Interviewer: The target is a WXG100 family type VII secretion target from an unclassified Pseudogymnoascus: MHFTKTLAVLALSLLAIAAPTPSDTDMTKLASSVSVNTATLRDLQQRLYDAQGQITVILENVIGTSNAVVGQWSGAAAESFKNTLNQYQSDQTRAIEDLVVLAKAVGESADSYKNEESANREIWG

The starting binder is a nanobody: QVQLVESGGGLVQPGGSLRLSCAASGFTLNRLIMSWVRQAPGEGFEWVSSILSSGSTEDGDSAKGRFTTSRDDAKNTLYLQMSNLQPEDTGVYYCATGWAVYPPRRPGSWGQGTQVTVSS

Predicted complex (target, then binder):
């Protein structure tokens, strides 16, 4: 049960609890992130896309696990669970799509900062 | 369990058309972003298109003007209508959950893929 949360904070949005590190690593990265340029905007875009992907996986797991149980469950509690699950799915879908909108806006800003490169084709590799 | 099964690939001549299907189970397809991704022989993955929960579509550069993404909510099935196919479109086509753009890792669920070969 060691602190995998500490390592995850370096890459993810859970920085309200950012581990206080005594060394240069996190502070150097934070300083880089404050600068607004093509590189920092592309890094932000990547992180937003990663976040939407992770939330998508979480949503799939919740729905899949819940559907397996709901198929064998009846009564008022089961109906209440189904209704709340449906609302949760709607909320998470909206959050996922908002992250895509944010990532695209950031990417457009990065394109404005740097127009020298060939048009980047979106590639999964 | 989330599952995606692609079909509809095949051999077609340049200029031809194909319609790919992706049957989804374990979730309601129109409640997620869905994407088409392809991999040409010896190449990395390329995003083809995505459809949002609203039904709005976004196309990658290679798909604009030639491919149309749609879905049939009653059948829980995603479609890719491809027209004016060229040899460069040859590859394995996958459907996937989520916005499948820019991460080298592939979060989300993927199908097994369907082969599209464009040659004379």
């Amino acid at each position: 049960m060691h602190f995998t949360k500490t390592l995850a904070v370096l890459a993810l949005s859970l920085l309200a609890i950012a581990a206080p590190t005594p060394s240069d690593t996190d502070m150097t990265k934070l300083a880089s992130s404050v600068s607004v340029n093509t590189a920092t905007l592309r890094d932000l875009q990547q992180r937003l896309y990663d976040a939407q992907g992770q939330i998508t996986v979480i949503l799939e797991n919740v729905i899949g696990t819940s559907n397996a149980v709901v198929g064998q469950w009846s009564g008022a509690a089961a109906e209440s669970f189904k209704n709340t699950l449906n609302q949760y799915q709607s909320d998470q879908t909206r959050a996922i799509e908002d992250l895509v909108v944010l990532a695209k806006a950031v990417g457009e800003s990065a394109d404005s900062y740097k127009n020298e490169e060939s048009a980047n084709r979106e590639i999964w590799g | 369990q989330v599952q995606l099964v692609e079909s509809g690939g095949g051999l077609v001549q340049p200029g031809g058309s194909l319609r790919l299907s992706c049957a989804a189970s374990g979730f309601t397809l129109n409640r997620l972003i869905m994407s088409w991704v392809r991999q040409a022989p010896g190449e990395g993955f390329e995003w083809v298109s995505s459809i949002l929960s609203s039904g709005s579509t976004e196309d990658g550069d290679s798909a604009k003007g030639r491919f149309t993404t749609s879905r049939d909510d009653a059948k829980n099935t995603l479609y890719l209508q491809m027209s004016n196919l060229q040899p460069e479109d040859t590859g394995v086509y996958y459907c996937a959950t989520g916005w499948a753009v820019y991460p080298p890792r592939r979060p989300g669920s993927w199908g097994q893929g369907t082969q599209v070969t464009v040659s004379s």

How does it sit?

Designer: Against a helical face. The structures and binding outcomes here are all predicted, not measured. I number each chain sequentially, without an antibody scheme. In CDR1, R31 hydrogen-bonds to the target's N86, S90 and T93, while I33 rests on its I96 and E97. In CDR2, S53 bonds to target E97, and E58 forms a salt bridge with target K104. In CDR3, W99 lies against the target's Y49, Q52 and V100, and T97 and S109 both bond to its E60.

Interviewer: Call the best design so far the reference. As a first step, is the binder's S53P variant predicted to be stronger or weaker?

Designer: Neither, about on par. Serine's side chain and backbone both hydrogen-bond to target E97. Proline can donate neither bond and leans on T93 and E97 instead. The pose shifts and the binder's S54 gains a backbone bond to E97, which may compensate. The reference stays.

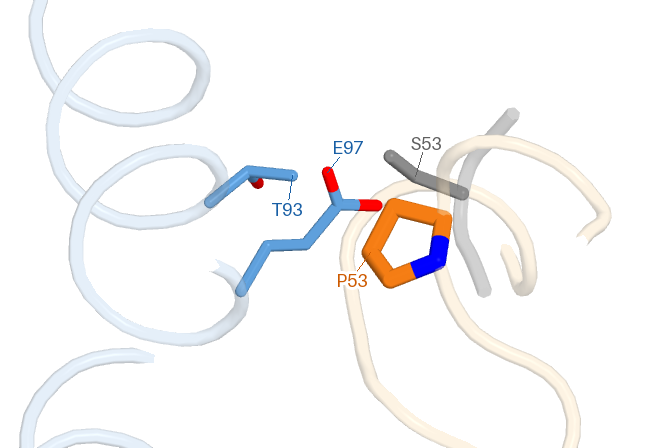
S53P beside target T93 and E97, with the old side chain gray, the new one orange and target residues blue. The close-ups each come from a single predicted structure, whose polar contacts are dashed; some don't hold up in repeat predictions, and the text doesn't count them.

Interviewer: If S53L were made, would you expect a stronger or weaker binder?

Designer: Much weaker. Leucine cannot replace serine's hydroxyl bond to target E97, and no reliable pose emerges. Since proline is tolerated, I suspect leucine's bulk matters more than the missing hydroxyl.

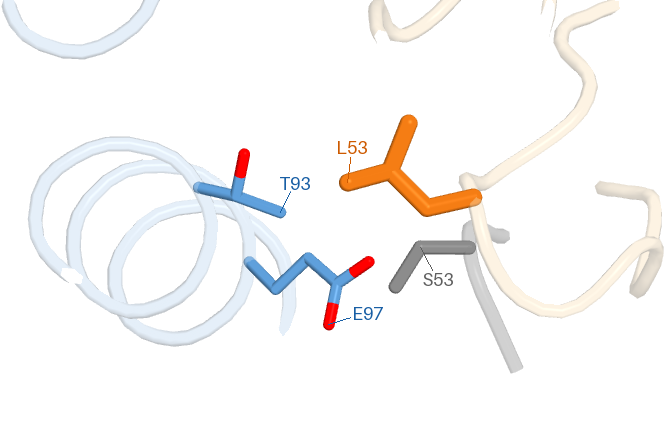
S53L with target T93 and E97.

Interviewer: Is predicted binding better after W99L?

Designer: Not better; essentially unchanged. Leucine keeps tryptophan's packing on target Y49 and V100 and its backbone bond to Q52, though it stops packing against Q52. The binder's R31 also loses its bond to target S90. A smaller hydrophobic side chain seems sufficient, but the reference keeps W99.

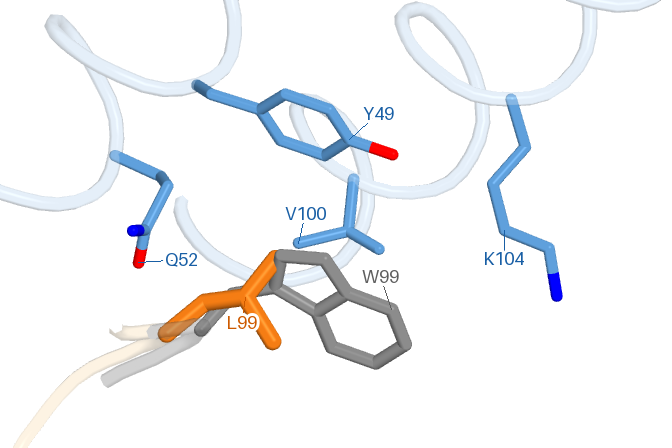
W99L with target Y49, Q52, V100 and K104.

Interviewer: In deciding what to keep, should we expect R105K to bind worse than the reference?

Designer: No, about the same. This CDR3 arginine has no persistent contact with the target, and lysine only grazes its D50 in a shifted pose. The positive charge is preserved and there is little to lose. The change is not kept.

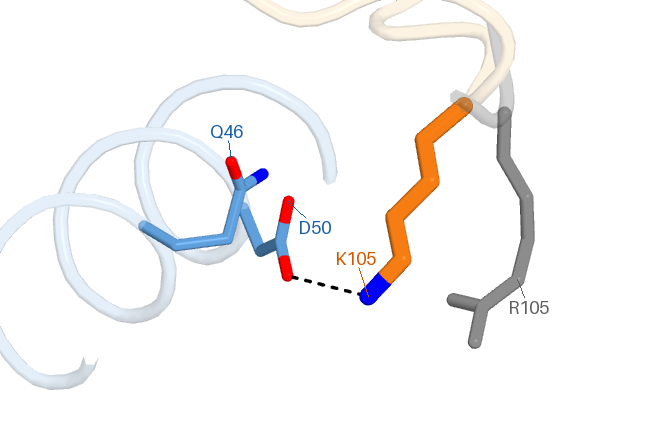
R105K with target Q46 and D50.

Interviewer: Is the R31T variant modelled as stronger or weaker?

Designer: Weaker. Threonine retains the packing on target Q89 and the backbone bond to T93, but loses arginine's hydrogen bonds to N86 and S90. It is probably too short to reach that polar patch.

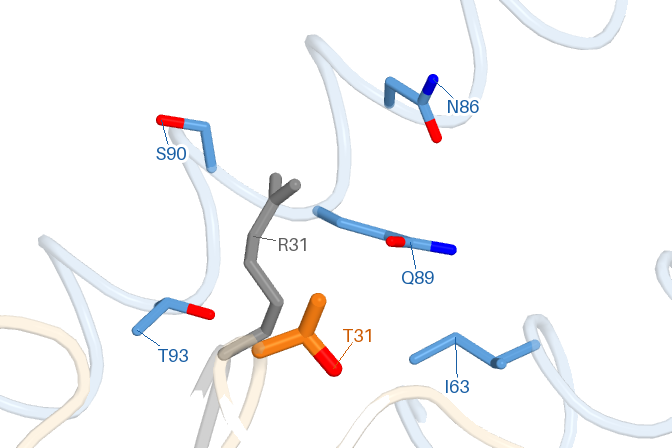
R31T with target I63, N86, Q89, S90 and T93.

Interviewer: If G108Q and S109F were made together, which way would the prediction go?

Designer: Far weaker. In the reference, G108 brushes the target's V57 and E60, and S109 hydrogen-bonds to E60. The variant has no dependable pose. Added bulk and a lost hydroxyl beside that carboxylate are both plausible causes, and I cannot separate the two changes.

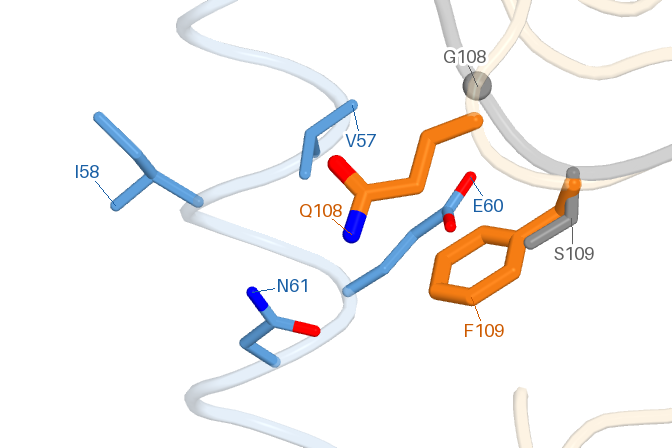
G108Q and S109F laid onto the earlier design's pose, with target V57, I58, E60 and N61.

Interviewer: Does computed binding improve with I33N?

Designer: No, it is much worse. Isoleucine packs against target I96 and E97, while with asparagine the binder finds no convincing placement. A small polar amide presumably makes poor cover for the hydrophobic surface around I96.

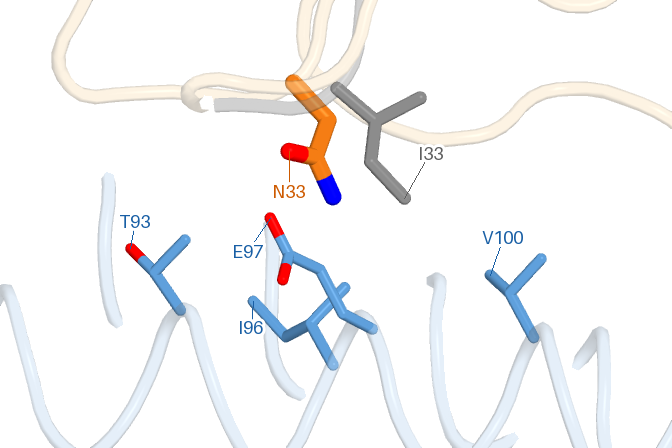
I33N with target T93, I96, E97 and V100.

Interviewer: Should R31H with Y102F be expected to bind worse than the reference?

Designer: Yes, worse. Histidine hydrogen-bonds to target Q89 and keeps the backbone bond to T93, but gives up N86 and S90. In CDR3, tyrosine only skims target Q46, whereas phenylalanine packs against Y49. The lost bonds echo R31T, though either change could contribute.

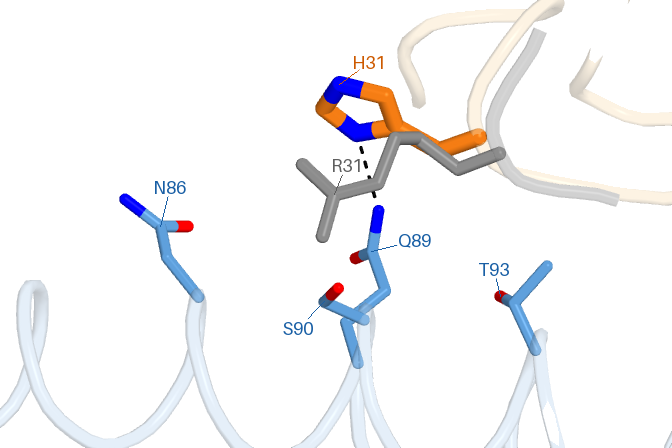
R31H with target N86, Q89, S90 and T93.

Interviewer: Is R31I plus P107R predicted to be stronger or weaker?

Designer: Weaker. Isoleucine has no side-chain donors to replace arginine's bonds to target N86 and S90. P107 makes only glancing contact with target V57, but replacing a proline could loosen CDR3. With two changes and no trustworthy pose, the cause stays open.

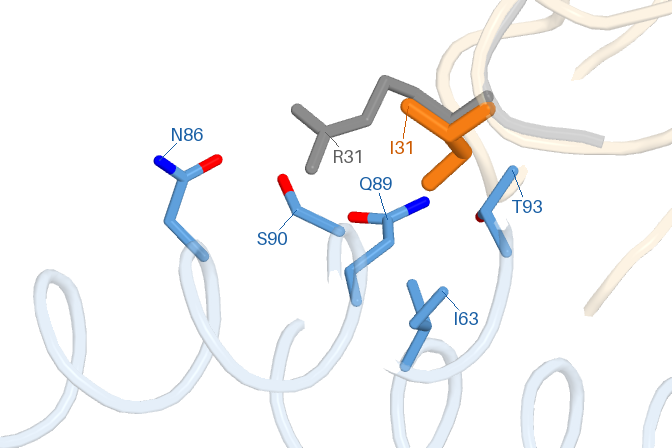
R31I laid onto the earlier design's pose, with target I63, N86, Q89, S90 and T93.

Interviewer: If I33Y were made, would you expect a stronger or weaker binder?

Designer: Much stronger. Where isoleucine meets target I96 and E97, tyrosine packs against V100, and the pose shifts. The binder's F27 now rests on target L59 and I63, and its T28 gains a backbone bond to Q89, while R31 loses its bonds to N86 and its packing on Q89. I infer that the large ring favors a seating that covers more hydrophobic surface. This becomes the reference.

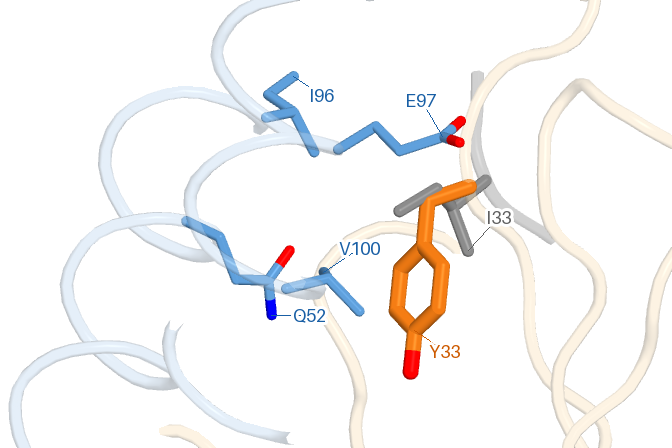
I33Y with target Q52, I96, E97 and V100.

Interviewer: On that background, is predicted binding better after G26L and S53P?

Designer: Better, yes. G26 grazes target N67, and leucine there makes no lasting contact. Proline trades serine's bonds to target E97 for packing on T93. The binder's L52 gains packing on target V100, and R31 gains packing on Q89 and a backbone bond to T93, while T28 loses its bond to Q89. S53P alone was neutral on the starting design, so neither change can take the credit. Both join Y33 in the new reference.

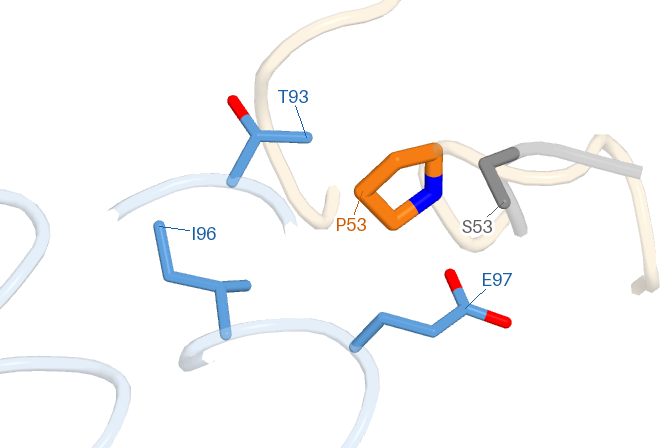
S53P with target T93, I96 and E97.

Interviewer: Should we expect Y102V to bind worse than that reference?

Designer: Yes, worse. Tyrosine now lies against target Q45 and Q46, whereas valine meets Q46 and Y49. The binder even gains packing, from L32 onto target L59 and from T97 onto E60, so the contacts do not readily explain the decline.

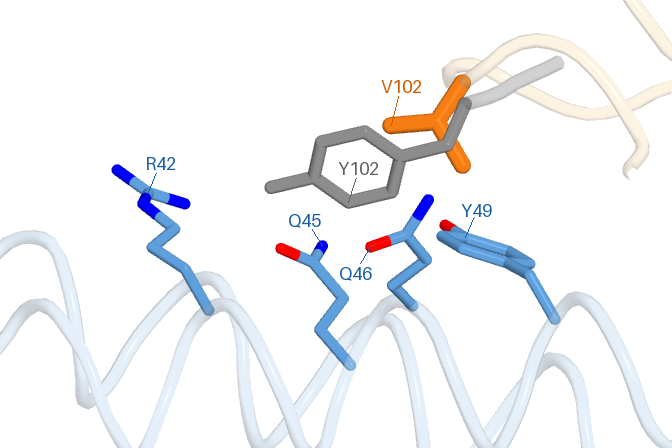
Y102V with target R42, Q45, Q46 and Y49.

Interviewer: Is the Y33I variant modelled as stronger or weaker?

Designer: Far weaker. In this reference, tyrosine spans the target's Y49, Q52 and V100. Isoleucine touches Q52, I96 and V100 but misses Y49. That suggests the ring's reach and broad face matter beyond hydrophobicity alone, so Y33 stays.

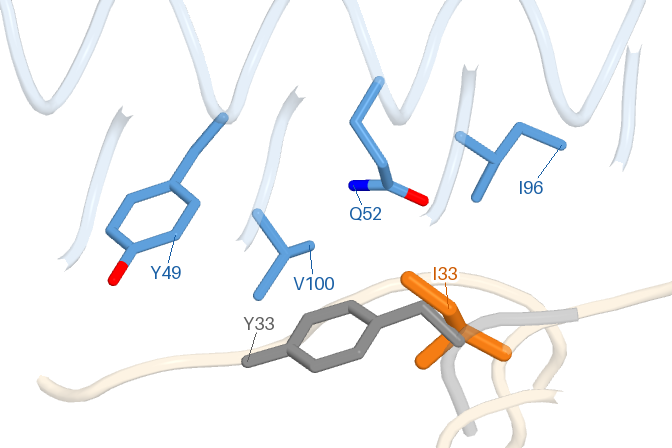
Y33I with target Y49, Q52, I96 and V100.

Interviewer: If the binder had L32Y and T97R, what would you predict?

Designer: Much weaker binding. L32 sits lightly against the target's T56, L59, E60 and I96, and T97 hydrogen-bonds to its E60. The variant yields no reliable pose. Arginine could in principle pair with glutamate, but both replacements are larger and may crowd this region. Either could be responsible.

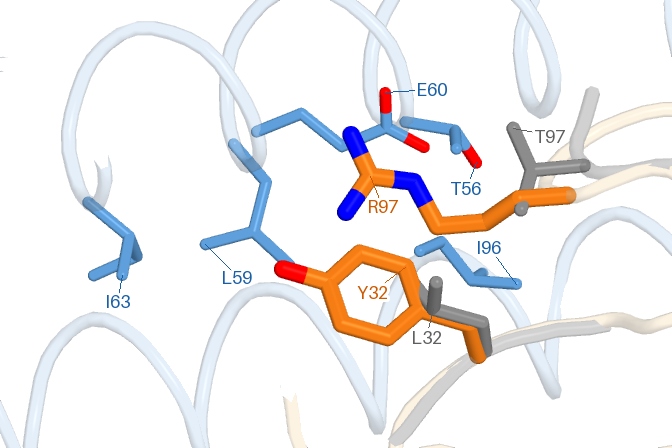
L32Y and T97R laid onto the earlier design's pose, with target T56, L59, E60, I63 and I96.

Interviewer: Is computed binding better after Y102S?

Designer: Not better; about unchanged, so the reference stays. Serine keeps tyrosine's contact with target Q46 and loses Q45. The ring therefore seems dispensable, and size alone cannot explain why valine fares worse.

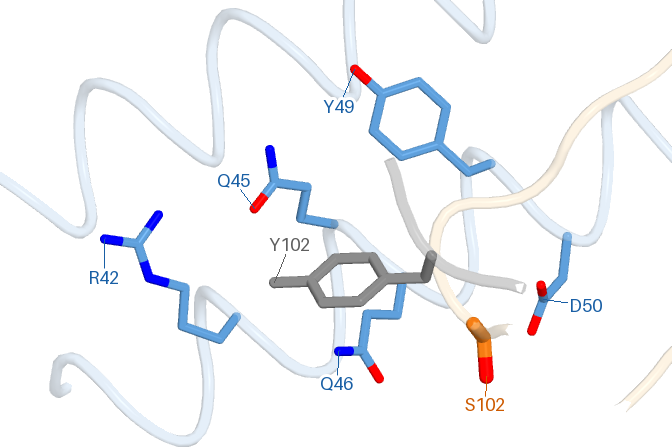
Y102S with target R42, Q45, Q46, Y49 and D50.

Interviewer: Which design comes out best overall?

Designer: The one carrying G26L, I33Y and S53P: QVQLVESGGGLVQPGGSLRLSCAASLFTLNRLYMSWVRQAPGEGFEWVSSILPSGSTEDGDSAKGRFTTSRDDAKNTLYLQMSNLQPEDTGVYYCATGWAVYPPRRPGSWGQGTQVTVSS

It is predicted to bind far better than the start, with moderate confidence in the modelled interface.

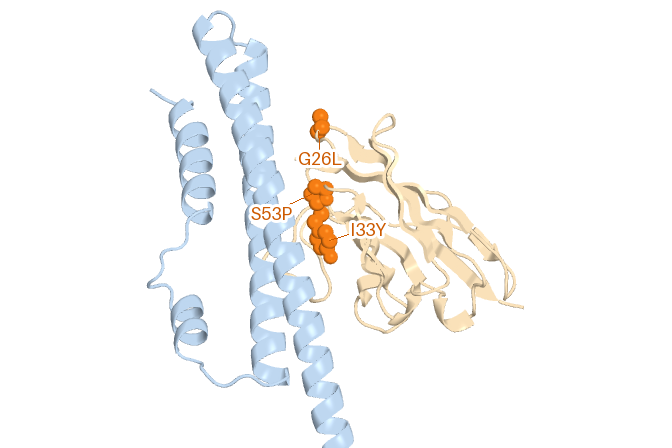
The whole final complex, with the target pale blue, the binder pale orange and side chains that differ from the start as orange spheres.

Interviewer: What does this target want from a binder?

Designer: Above all, the predictions favor a large aromatic side chain at binder position 33, with tyrosine covering the target's Y49, Q52 and V100. Around it, the binder's F27 supplies hydrophobic packing on target L59 and I63, and its L52 on V100. They also favor a long hydrogen-bond donor at 31, with arginine reaching target N86, although the alternatives were tried only on the starting design. Compact serine or proline suits 53, and the best design keeps small hydroxyl side chains at the binder's S54, facing target E97, and at its T97 and S109, facing target E60.

There appears to be some freedom in CDR3, where leucine at 99, lysine at 105 and serine at 102 each make little difference. The predictions argue against asparagine or isoleucine at 33, threonine at 31, leucine at 53 and valine at 102, and against the bulky pairs tried at 32 and 97 or at 108 and 109, both beside the target's E60.